The target is a DUF2635 domain-containing protein from Gammaproteobacteria.

Target sequence: MAEVFVKPAPGRFVRDPLTLAPLAAEGERKPRSSYWLKRLRDGDVIETDVKPKAPRARTGKETD

Starting antibody Fv: VH: QVQLVQSGAEVKKPGSSVKVSCKASGGSFSKLLTSWVRQAPGQGLEYLGYILPAADGDNYNEKFKGRVTITADKSTSTAYMELSSLRSEDTAVYYCARHRTGDLGPPNAFAVWGQGTMVTVSS VL: DVVMTQSPLSLPVTLGQPASISCRSSQSLQNSNGYTFLNWFQQRPGQSPRRLIYKVSSRASGVPDRFSGSGSGTDFTLKISRVEAEDVGVYYCMQMRNYPPTFGQGTKLEIK

The two are predicted to dock like this:
Amino acid sequence: MAEVFVKPAPGRFVRDPLTLAPLAAEGERKPRSSYWLKRLRDGDVIETDVKPKAPRARTGKETD
Amino acid sequence: QVQLVQSGAEVKKPGSSVKVSCKASGGSFSKLLTSWVRQAPGQGLEYLGYILPAADGDNYNEKFKGRVTITADKSTSTAYMELSSLRSEDTAVYYCARHRTGDLGPPNAFAVWGQGTMVTVSS
Amino acid sequence: DVVMTQSPLSLPVTLGQPASISCRSSQSLQNSNGYTFLNWFQQRPGQSPRRLIYKVSSRASGVPDRFSGSGSGTDFTLKISRVEAEDVGVYYCMQMRNYPPTFGQGTKLEIK
Repeated sequence: MAEVFVKPAPGRFVRDPLTLAPLAAEGERKPRSSYWLKRLRDGDVIETDVKPKAPRARTGKETD
Repeated sequence: QVQLVQSGAEVKKPGSSVKVSCKASGGSFSKLLTSWVRQAPGQGLEYLGYILPAADGDNYNEKFKGRVTITADKSTSTAYMELSSLRSEDTAVYYCARHRTGDLGPPNAFAVWGQGTMVTVSS
Repeated sequence: DVVMTQSPLSLPVTLGQPASISCRSSQSLQNSNGYTFLNWFQQRPGQSPRRLIYKVSSRASGVPDRFSGSGSGTDFTLKISRVEAEDVGVYYCMQMRNYPPTFGQGTKLEIK
């Protein structure tokens, strides 16, 4: 399966269209779909060269 | 109240195609994304894909890549799912579901469901 | 794909008694923003699925308060505090953390 790792471009607020949840500032794994590729082309998101490791909780969010 | 009304039941031969429609009726709210889910008799739910016409986007479950086509007609508020090269294991009830646009904050996926469309594939 | 595993798959319950359904995911459903992408659906006999719970514990509109959801990470629970006759049906958990969304196998709740 082809994927992209994307985060919001500076100053942009981006939601996943299926979940309606805000895209995490550190980035998320998303399918290489026409939706996400267009967000990249339009400058709403930035692709990262390195996949985030497992999602890492900020202090007090995941482990509390 | 908004309702999703789907096209009627279909009986198909293996190797053919089926196209199911899903029309919003009974109200108006801004809906941008329509999902399709199926359920084989006596089985659980399986996600097929979605279309988001306003953002020029779609995404298909890779399991069905190459056989499923999901389209929308904004002027009639109707989404379509077409499944080609049908096999007997494609016998299922096919549901559409929509997100409500304008919901603030939390994910609100699958807020409204159609009544389902039975597709029977038999030789 | 994220695998969702429900238990039990069959749940006979006496009217008025509590019921509890477990759902486990093969990976964490929480992102770095703290969102947890776990939903519960009810499918009554002969009907379309109906959303009960989203974001682990938030009840959808019109869902009675006898339904509650809890859990975190990979382990989640749907509880019905007092089962009523109208609660008969199949209950599914669903994750939306990773595409595609995936469902548990379902738990059939019956009155007995």

All structures and binding outcomes described here are computed predictions, and none has been measured in an experiment.

The first mutant is H:L52E/H:A109V, in CDR-H2 and CDR-H3 (H: and L: mark the antibody's heavy and light chains, each numbered sequentially). Its parent, the starting design, has no reliable pose on the target, so the old residues have no assignable contacts. Computed binding goes down. The mutant cannot be placed either, leaving the effects of the added charge and bulk unexplained.

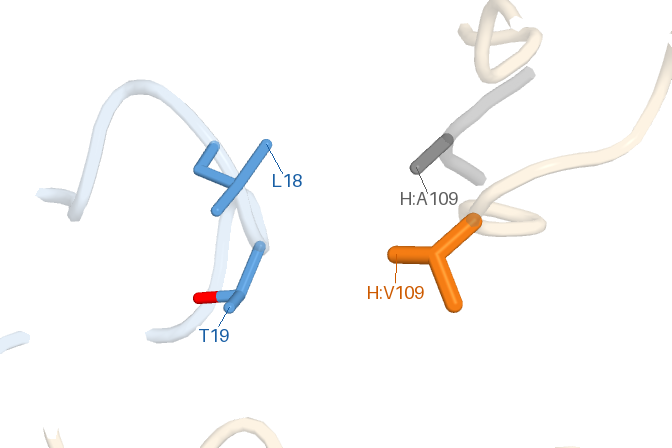
H:A109V near target Leu18 and Thr19, with the old side chain gray, the new one orange and target residues blue. These views use one predicted model apiece and draw its polar contacts as dashes; the text follows the consensus of the predictions, so the two can differ.

H:L52K/H:A55W puts a positive charge and a large aromatic ring into CDR-H2 of the same parent. The pair is predicted to destabilize the complex, and the pose remains uncertain. Both charges have now fared poorly at H:52, though neither was tried alone.

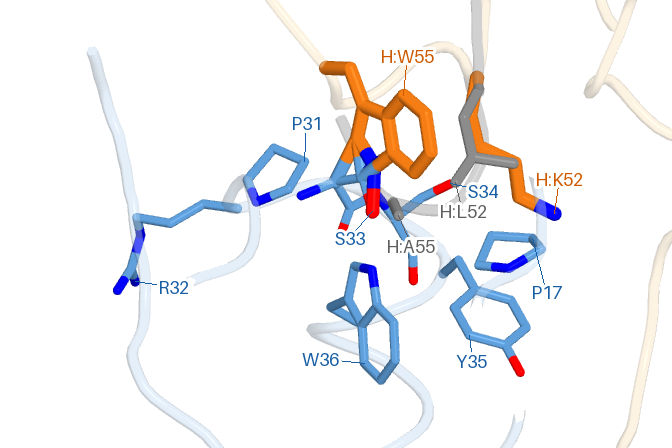
H:L52K/H:A55W near target Pro17 and Pro31 through Trp36, with the parent laid onto the mutant's pose.

Next, H:H99Y/L:M96S enlarges a ring in CDR-H3 and trades a CDR-L3 methionine for a small polar residue. Computed binding falls, with no dependable structure to show why.

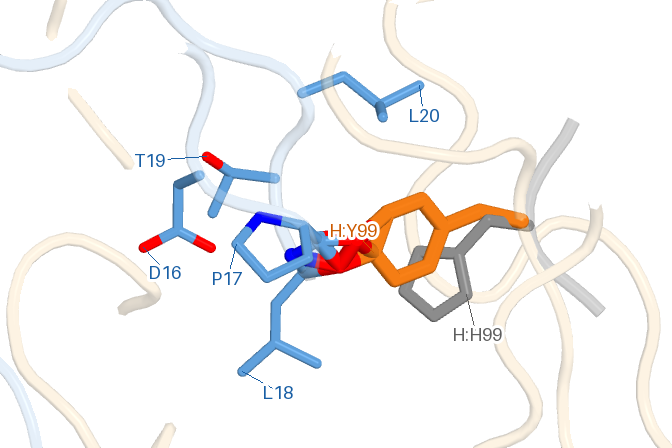
H:H99Y beside target Asp16 through Leu20.

H:L33R/H:Y50M replaces a CDR-H1 leucine with arginine and a CDR-H2 tyrosine with methionine. The predicted complex is less stable. Losing hydrophobic and aromatic surface could be responsible, but without a settled pose this is conjecture.

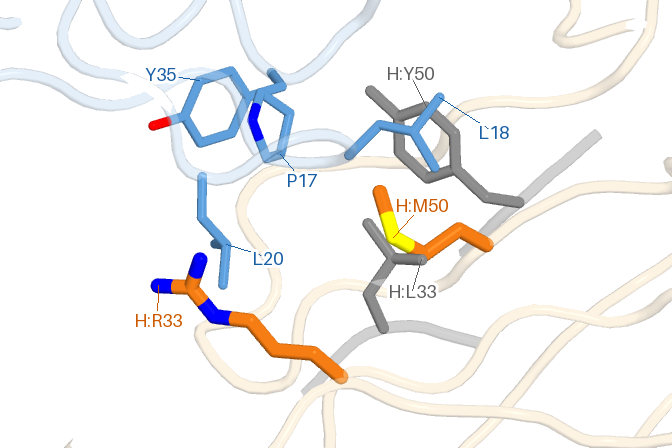
H:L33R/H:Y50M with target Pro17, Leu18, Leu20 and Tyr35.

In H:A109M/L:M96S, a longer CDR-H3 side chain accompanies the light-chain serine tried earlier. Computed binding again goes down, and there are no trustworthy contacts to interpret.

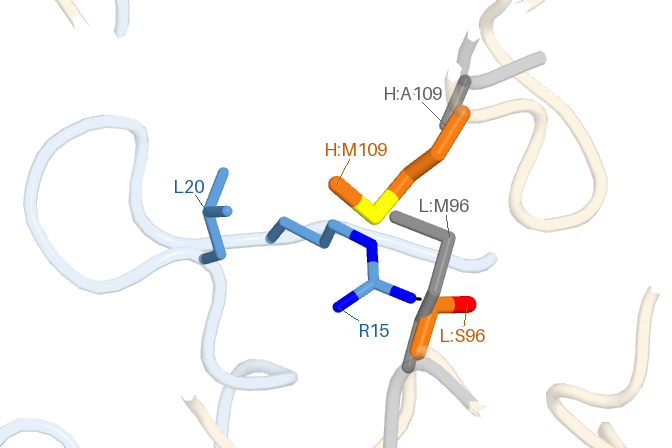
H:A109M/L:M96S near target Arg15 and Leu20, with the parent superimposed on the mutant's pose.

H:H99W/L:S28K brings tryptophan into CDR-H3 and lysine into CDR-L1. This is predicted to destabilize the complex, whose geometry stays unresolved. Both mutants with a larger ring in place of H:His99 have lost ground, which may reflect a preference for histidine.

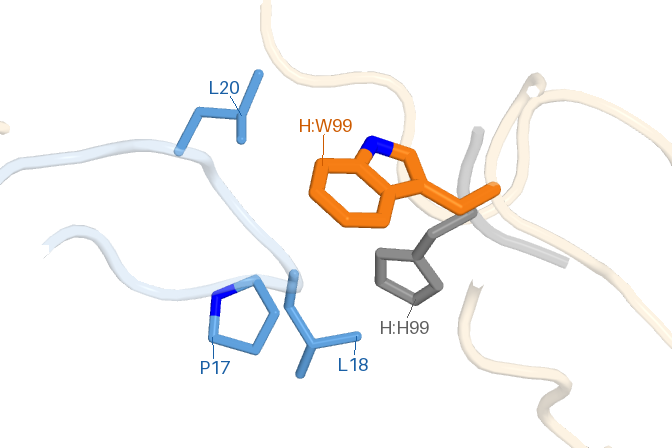
H:H99W near target Pro17, Leu18 and Leu20, with the parent laid onto the mutant's pose.

H:P107L/L:M96D removes a proline from CDR-H3 and places a negative charge in CDR-L3. Computed binding drops without a clear pose emerging, so the starting design is still the parent.

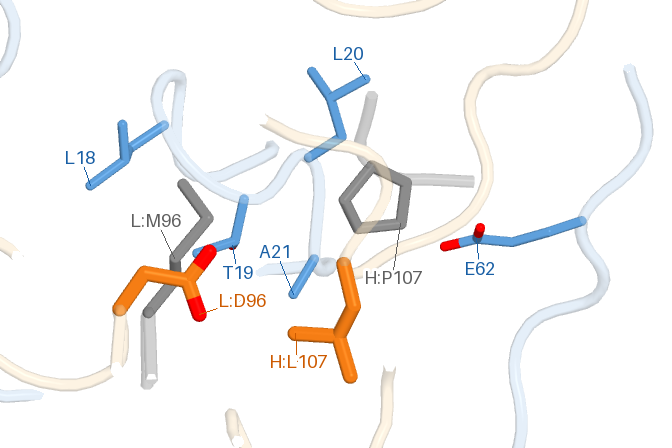
H:P107L/L:M96D with target Leu18 through Ala21 and Glu62.

H:P107L/L:N98Y pairs the same proline replacement with a tyrosine in CDR-L3. Computed binding goes up sharply, and this mutant becomes the parent. There is now a credible pose, in which H:Leu107 makes a backbone-to-backbone hydrogen bond with target Thr19, while L:Tyr98 has no lasting contact. Proline lacks an amide hydrogen and restricts the backbone, so replacing it may allow this bond. The preceding mutant shows that leucine does not guarantee a gain, however, and neither substitution can take sole credit.

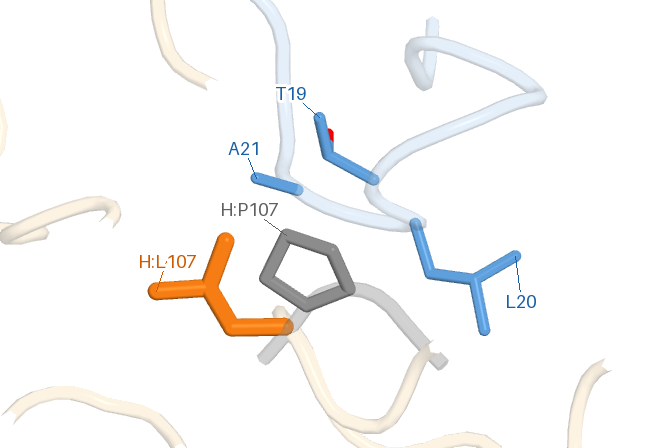
H:P107L beside target Thr19, Leu20 and Ala21.

H:L107V/L:P101E alters that hydrogen-bonding leucine and a CDR-L3 proline that rests against target Leu18. The pair is predicted to destabilize the complex severely, and the defined pose is lost. A carboxylate probably suits the greasy target Leu18 poorly. Valine keeps an amide hydrogen, but its branching close to the backbone could also distort the loop.

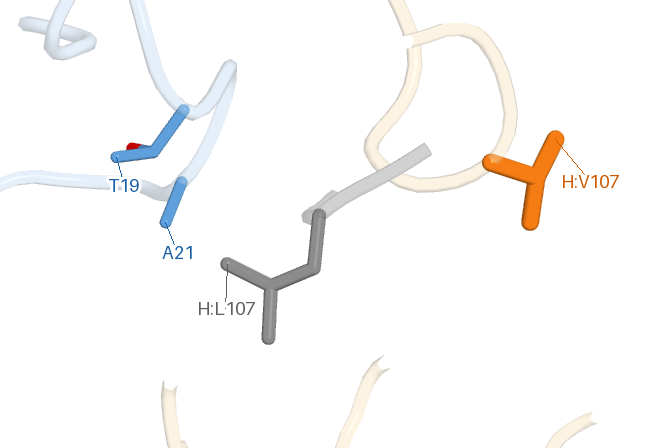
H:L107V near target Thr19 and Ala21, with the mutant laid onto the parent's pose.

H:L33I/L:Y98D changes a leucine that lies against target Pro17 and Leu18, plus the tyrosine with no persistent partner. Computed binding goes down. H:Ile33 touches the same two residues, and L:Asp98 makes no steady contact. Elsewhere, H:Leu107 even gains packing against target Thr19, and L:Asn33 a hydrogen bond to the backbone of target Pro22, so the contacts do not explain the loss.

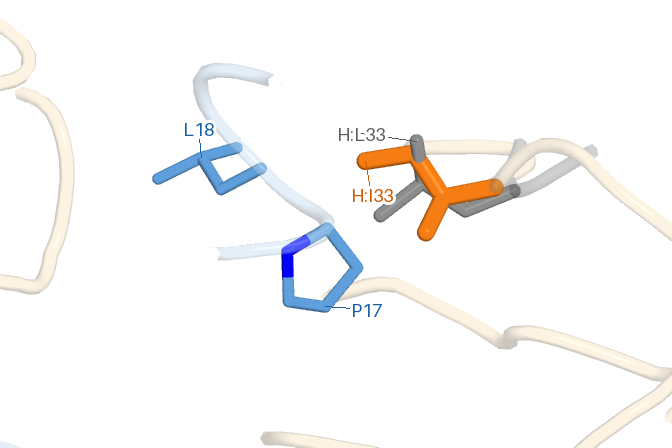
H:L33I with target Pro17 and Leu18.

In H:N59Y/L:Y99A, the outgoing CDR-H2 asparagine touches target Pro31 and Ser33, and the outgoing CDR-L3 tyrosine touches target Leu18 and Pro31. The combination is predicted to stabilize the complex, and both substitutions are carried forward. H:Tyr59 keeps the asparagine's partners, whereas L:Ala99 reaches only target Pro31. H:Tyr50 and H:Leu52 now meet target Pro17, and L:Met96 loses target Leu18. Aromatic rings stack well on proline, so H:Tyr59 may more than repay the lost light-chain packing, although its effect is not isolated.

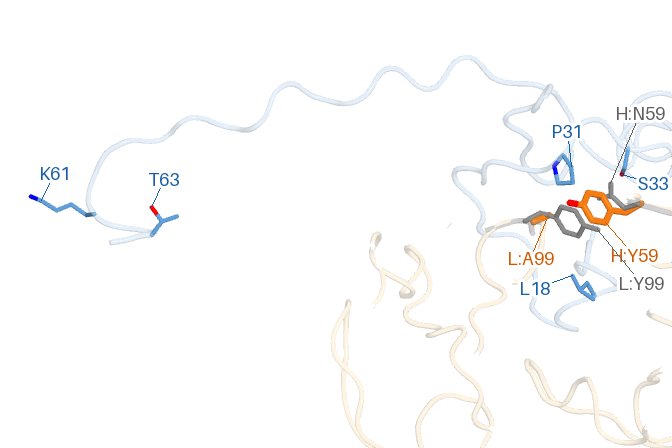
H:N59Y/L:Y99A with target residues including Leu18, Pro31 and Ser33.

H:D56T/L:N33R replaces a CDR-H2 aspartate that grazes target Tyr35, Lys38 and Arg39, and a CDR-L1 asparagine that sits against target Ala24. Computed binding declines. L:Arg33 stretches across target Pro22, Leu23 and Ala24, hydrogen bonding to the Leu23 backbone. But H:Thr56 holds no contact, and H:His99 loses its hydrogen bond to the backbone of target Pro17. That loss, or the removal of a negative charge near two basic target residues, may outweigh what arginine adds.

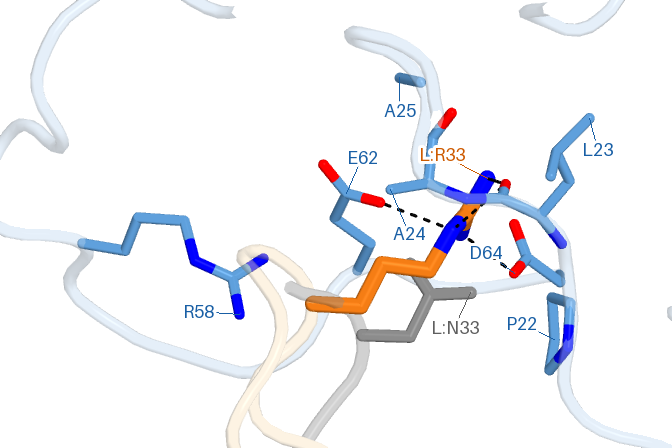
L:N33R with target residues including Pro22, Leu23, Ala24 and Ala25.

H:G57L/L:M96F enlarges a CDR-H2 glycine that just brushes target Ser34 and Tyr35, and swaps the methionine lying on target Thr19 for a ring. The predicted effect is destabilizing. H:Leu57 contacts Ser34, Tyr35 and Lys38 on the target helix, and L:Phe96 stays on target Thr19. Meanwhile H:Tyr50 loses target Pro17 and H:Pro106 loses target Pro22, suggesting that the extra bulk shifts the antibody away from the target loop.

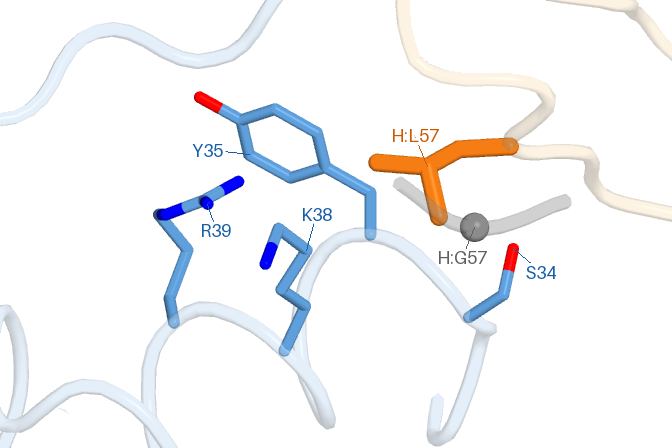
H:G57L beside target Ser34, Tyr35, Lys38 and Arg39.

H:A55V/L:A99Y replaces two alanines: one in CDR-H2 that scarcely reaches target Lys38, and one in CDR-L3 that touches target Pro31. Computed binding rises, making this the new parent. H:Val55 nestles against target Tyr35 and Arg39, and its backbone hydrogen bonds to target Lys38. The restored L:Tyr99 contacts target Asp16, Leu18 and Pro31 and hydrogen bonds to Asp16.

Nearby, H:Tyr47 gains target Leu18, and the backbones of H:Asp56 and H:Asp58 bond to target Lys38 and Ser33, respectively. H:Leu52 gives up target Pro17, and L:Asn31 its hydrogen bond to target Glu28. The gain plausibly comes from a closer fit to both helix and loop, though the two substitutions' shares cannot be separated.

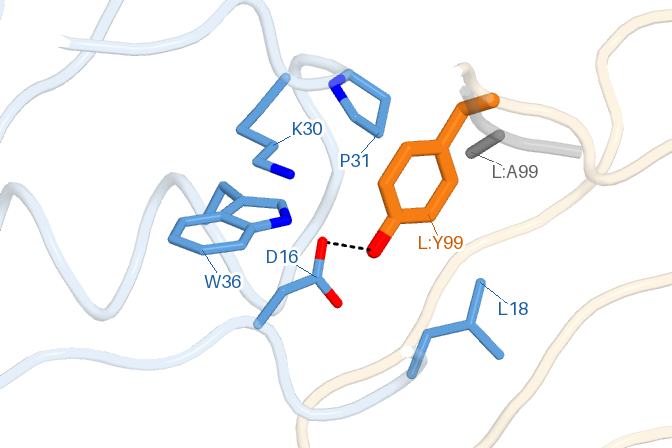
L:A99Y with target Asp16, Leu18, Lys30, Pro31 and Trp36.

H:Y59L/L:Y99M puts nonaromatic side chains in place of two tyrosines that share target Pro31, the first also touching target Ser33 and the second target Asp16 and Leu18. Computed binding falls steeply. H:Leu59 keeps only Pro31, while L:Met99 touches target Met1, Leu18 and Pro31 but loses Asp16. The contacts just gained by H:Tyr47, H:Asp56 and H:Asp58 also vanish. Hydrophobicity alone appears insufficient for this pair, perhaps because the flat rings and the H-bonding hydroxyl of L:Tyr99 help hold neighboring contacts in register.

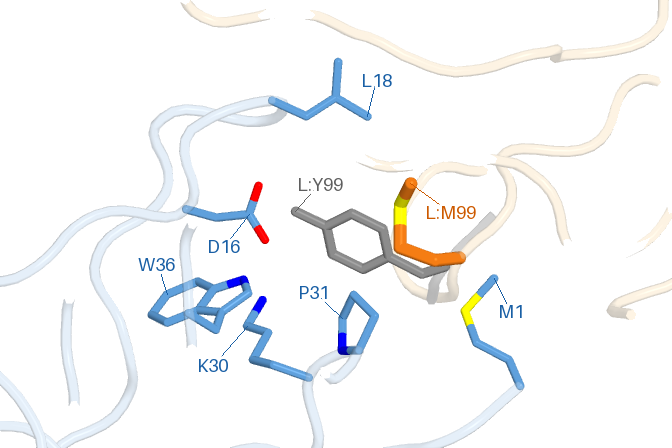
L:Y99M with target residues including Met1, Asp16, Leu18 and Pro31.

The design with the best predicted binding differs from the start by H:A55V/H:N59Y/H:P107L/L:N98Y, with L:Tyr99 back in its original place. Its computed binding is far above that of the start, and its interface is modelled with moderate confidence.

Its sequence: VH: QVQLVQSGAEVKKPGSSVKVSCKASGGSFSKLLTSWVRQAPGQGLEYLGYILPAVDGDYYNEKFKGRVTITADKSTSTAYMELSSLRSEDTAVYYCARHRTGDLGPLNAFAVWGQGTMVTVSS VL: DVVMTQSPLSLPVTLGQPASISCRSSQSLQNSNGYTFLNWFQQRPGQSPRRLIYKVSSRASGVPDRFSGSGSGTDFTLKISRVEAEDVGVYYCMQMRYYPPTFGQGTKLEIK

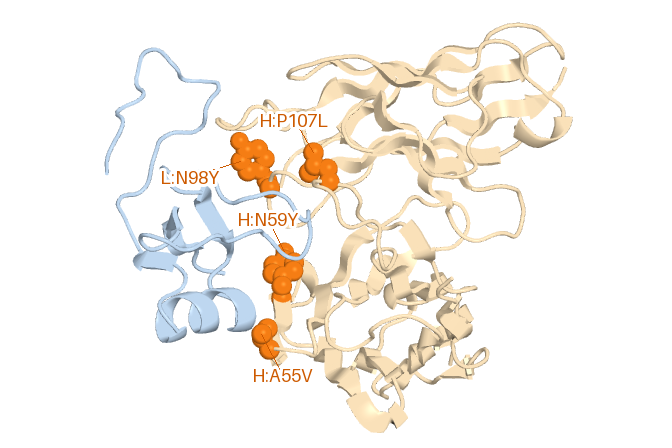
The whole final complex, with the target pale blue, the antibody pale orange and side chains that differ from the start as orange spheres.

The predictions favor a binder that surrounds the target loop around Leu18 with hydrophobic and aromatic side chains. H:Leu33, H:Tyr47, H:Tyr50, H:Phe110, L:Tyr99 and L:Pro101 all meet that leucine, and L:Met96 covers target Thr19 beside it. The loop's backbone also takes hydrogen bonds, at target Pro17 and Leu18 from H:His99 and at target Thr19 from the main chain of H:Leu107.

Around target Pro31, the models prefer tyrosine at both H:59 and L:99, the latter also bonding to target Asp16. Along the target helix, they favor a compact hydrophobic residue such as H:Val55, with H:Asp56, H:Gly57 and H:Asp58 retained so that the CDR-H2 backbone can lie close enough to hydrogen bond.

Because substitutions came in pairs, the cautions are tentative. The predictions argue against charges at H:33 or L:101 beside target Leu18, larger rings at H:99, bulk at H:57, and removing both tyrosines at target Pro31. They also discourage enlarging a side chain merely to add local contacts when the price is contact with the target loop elsewhere.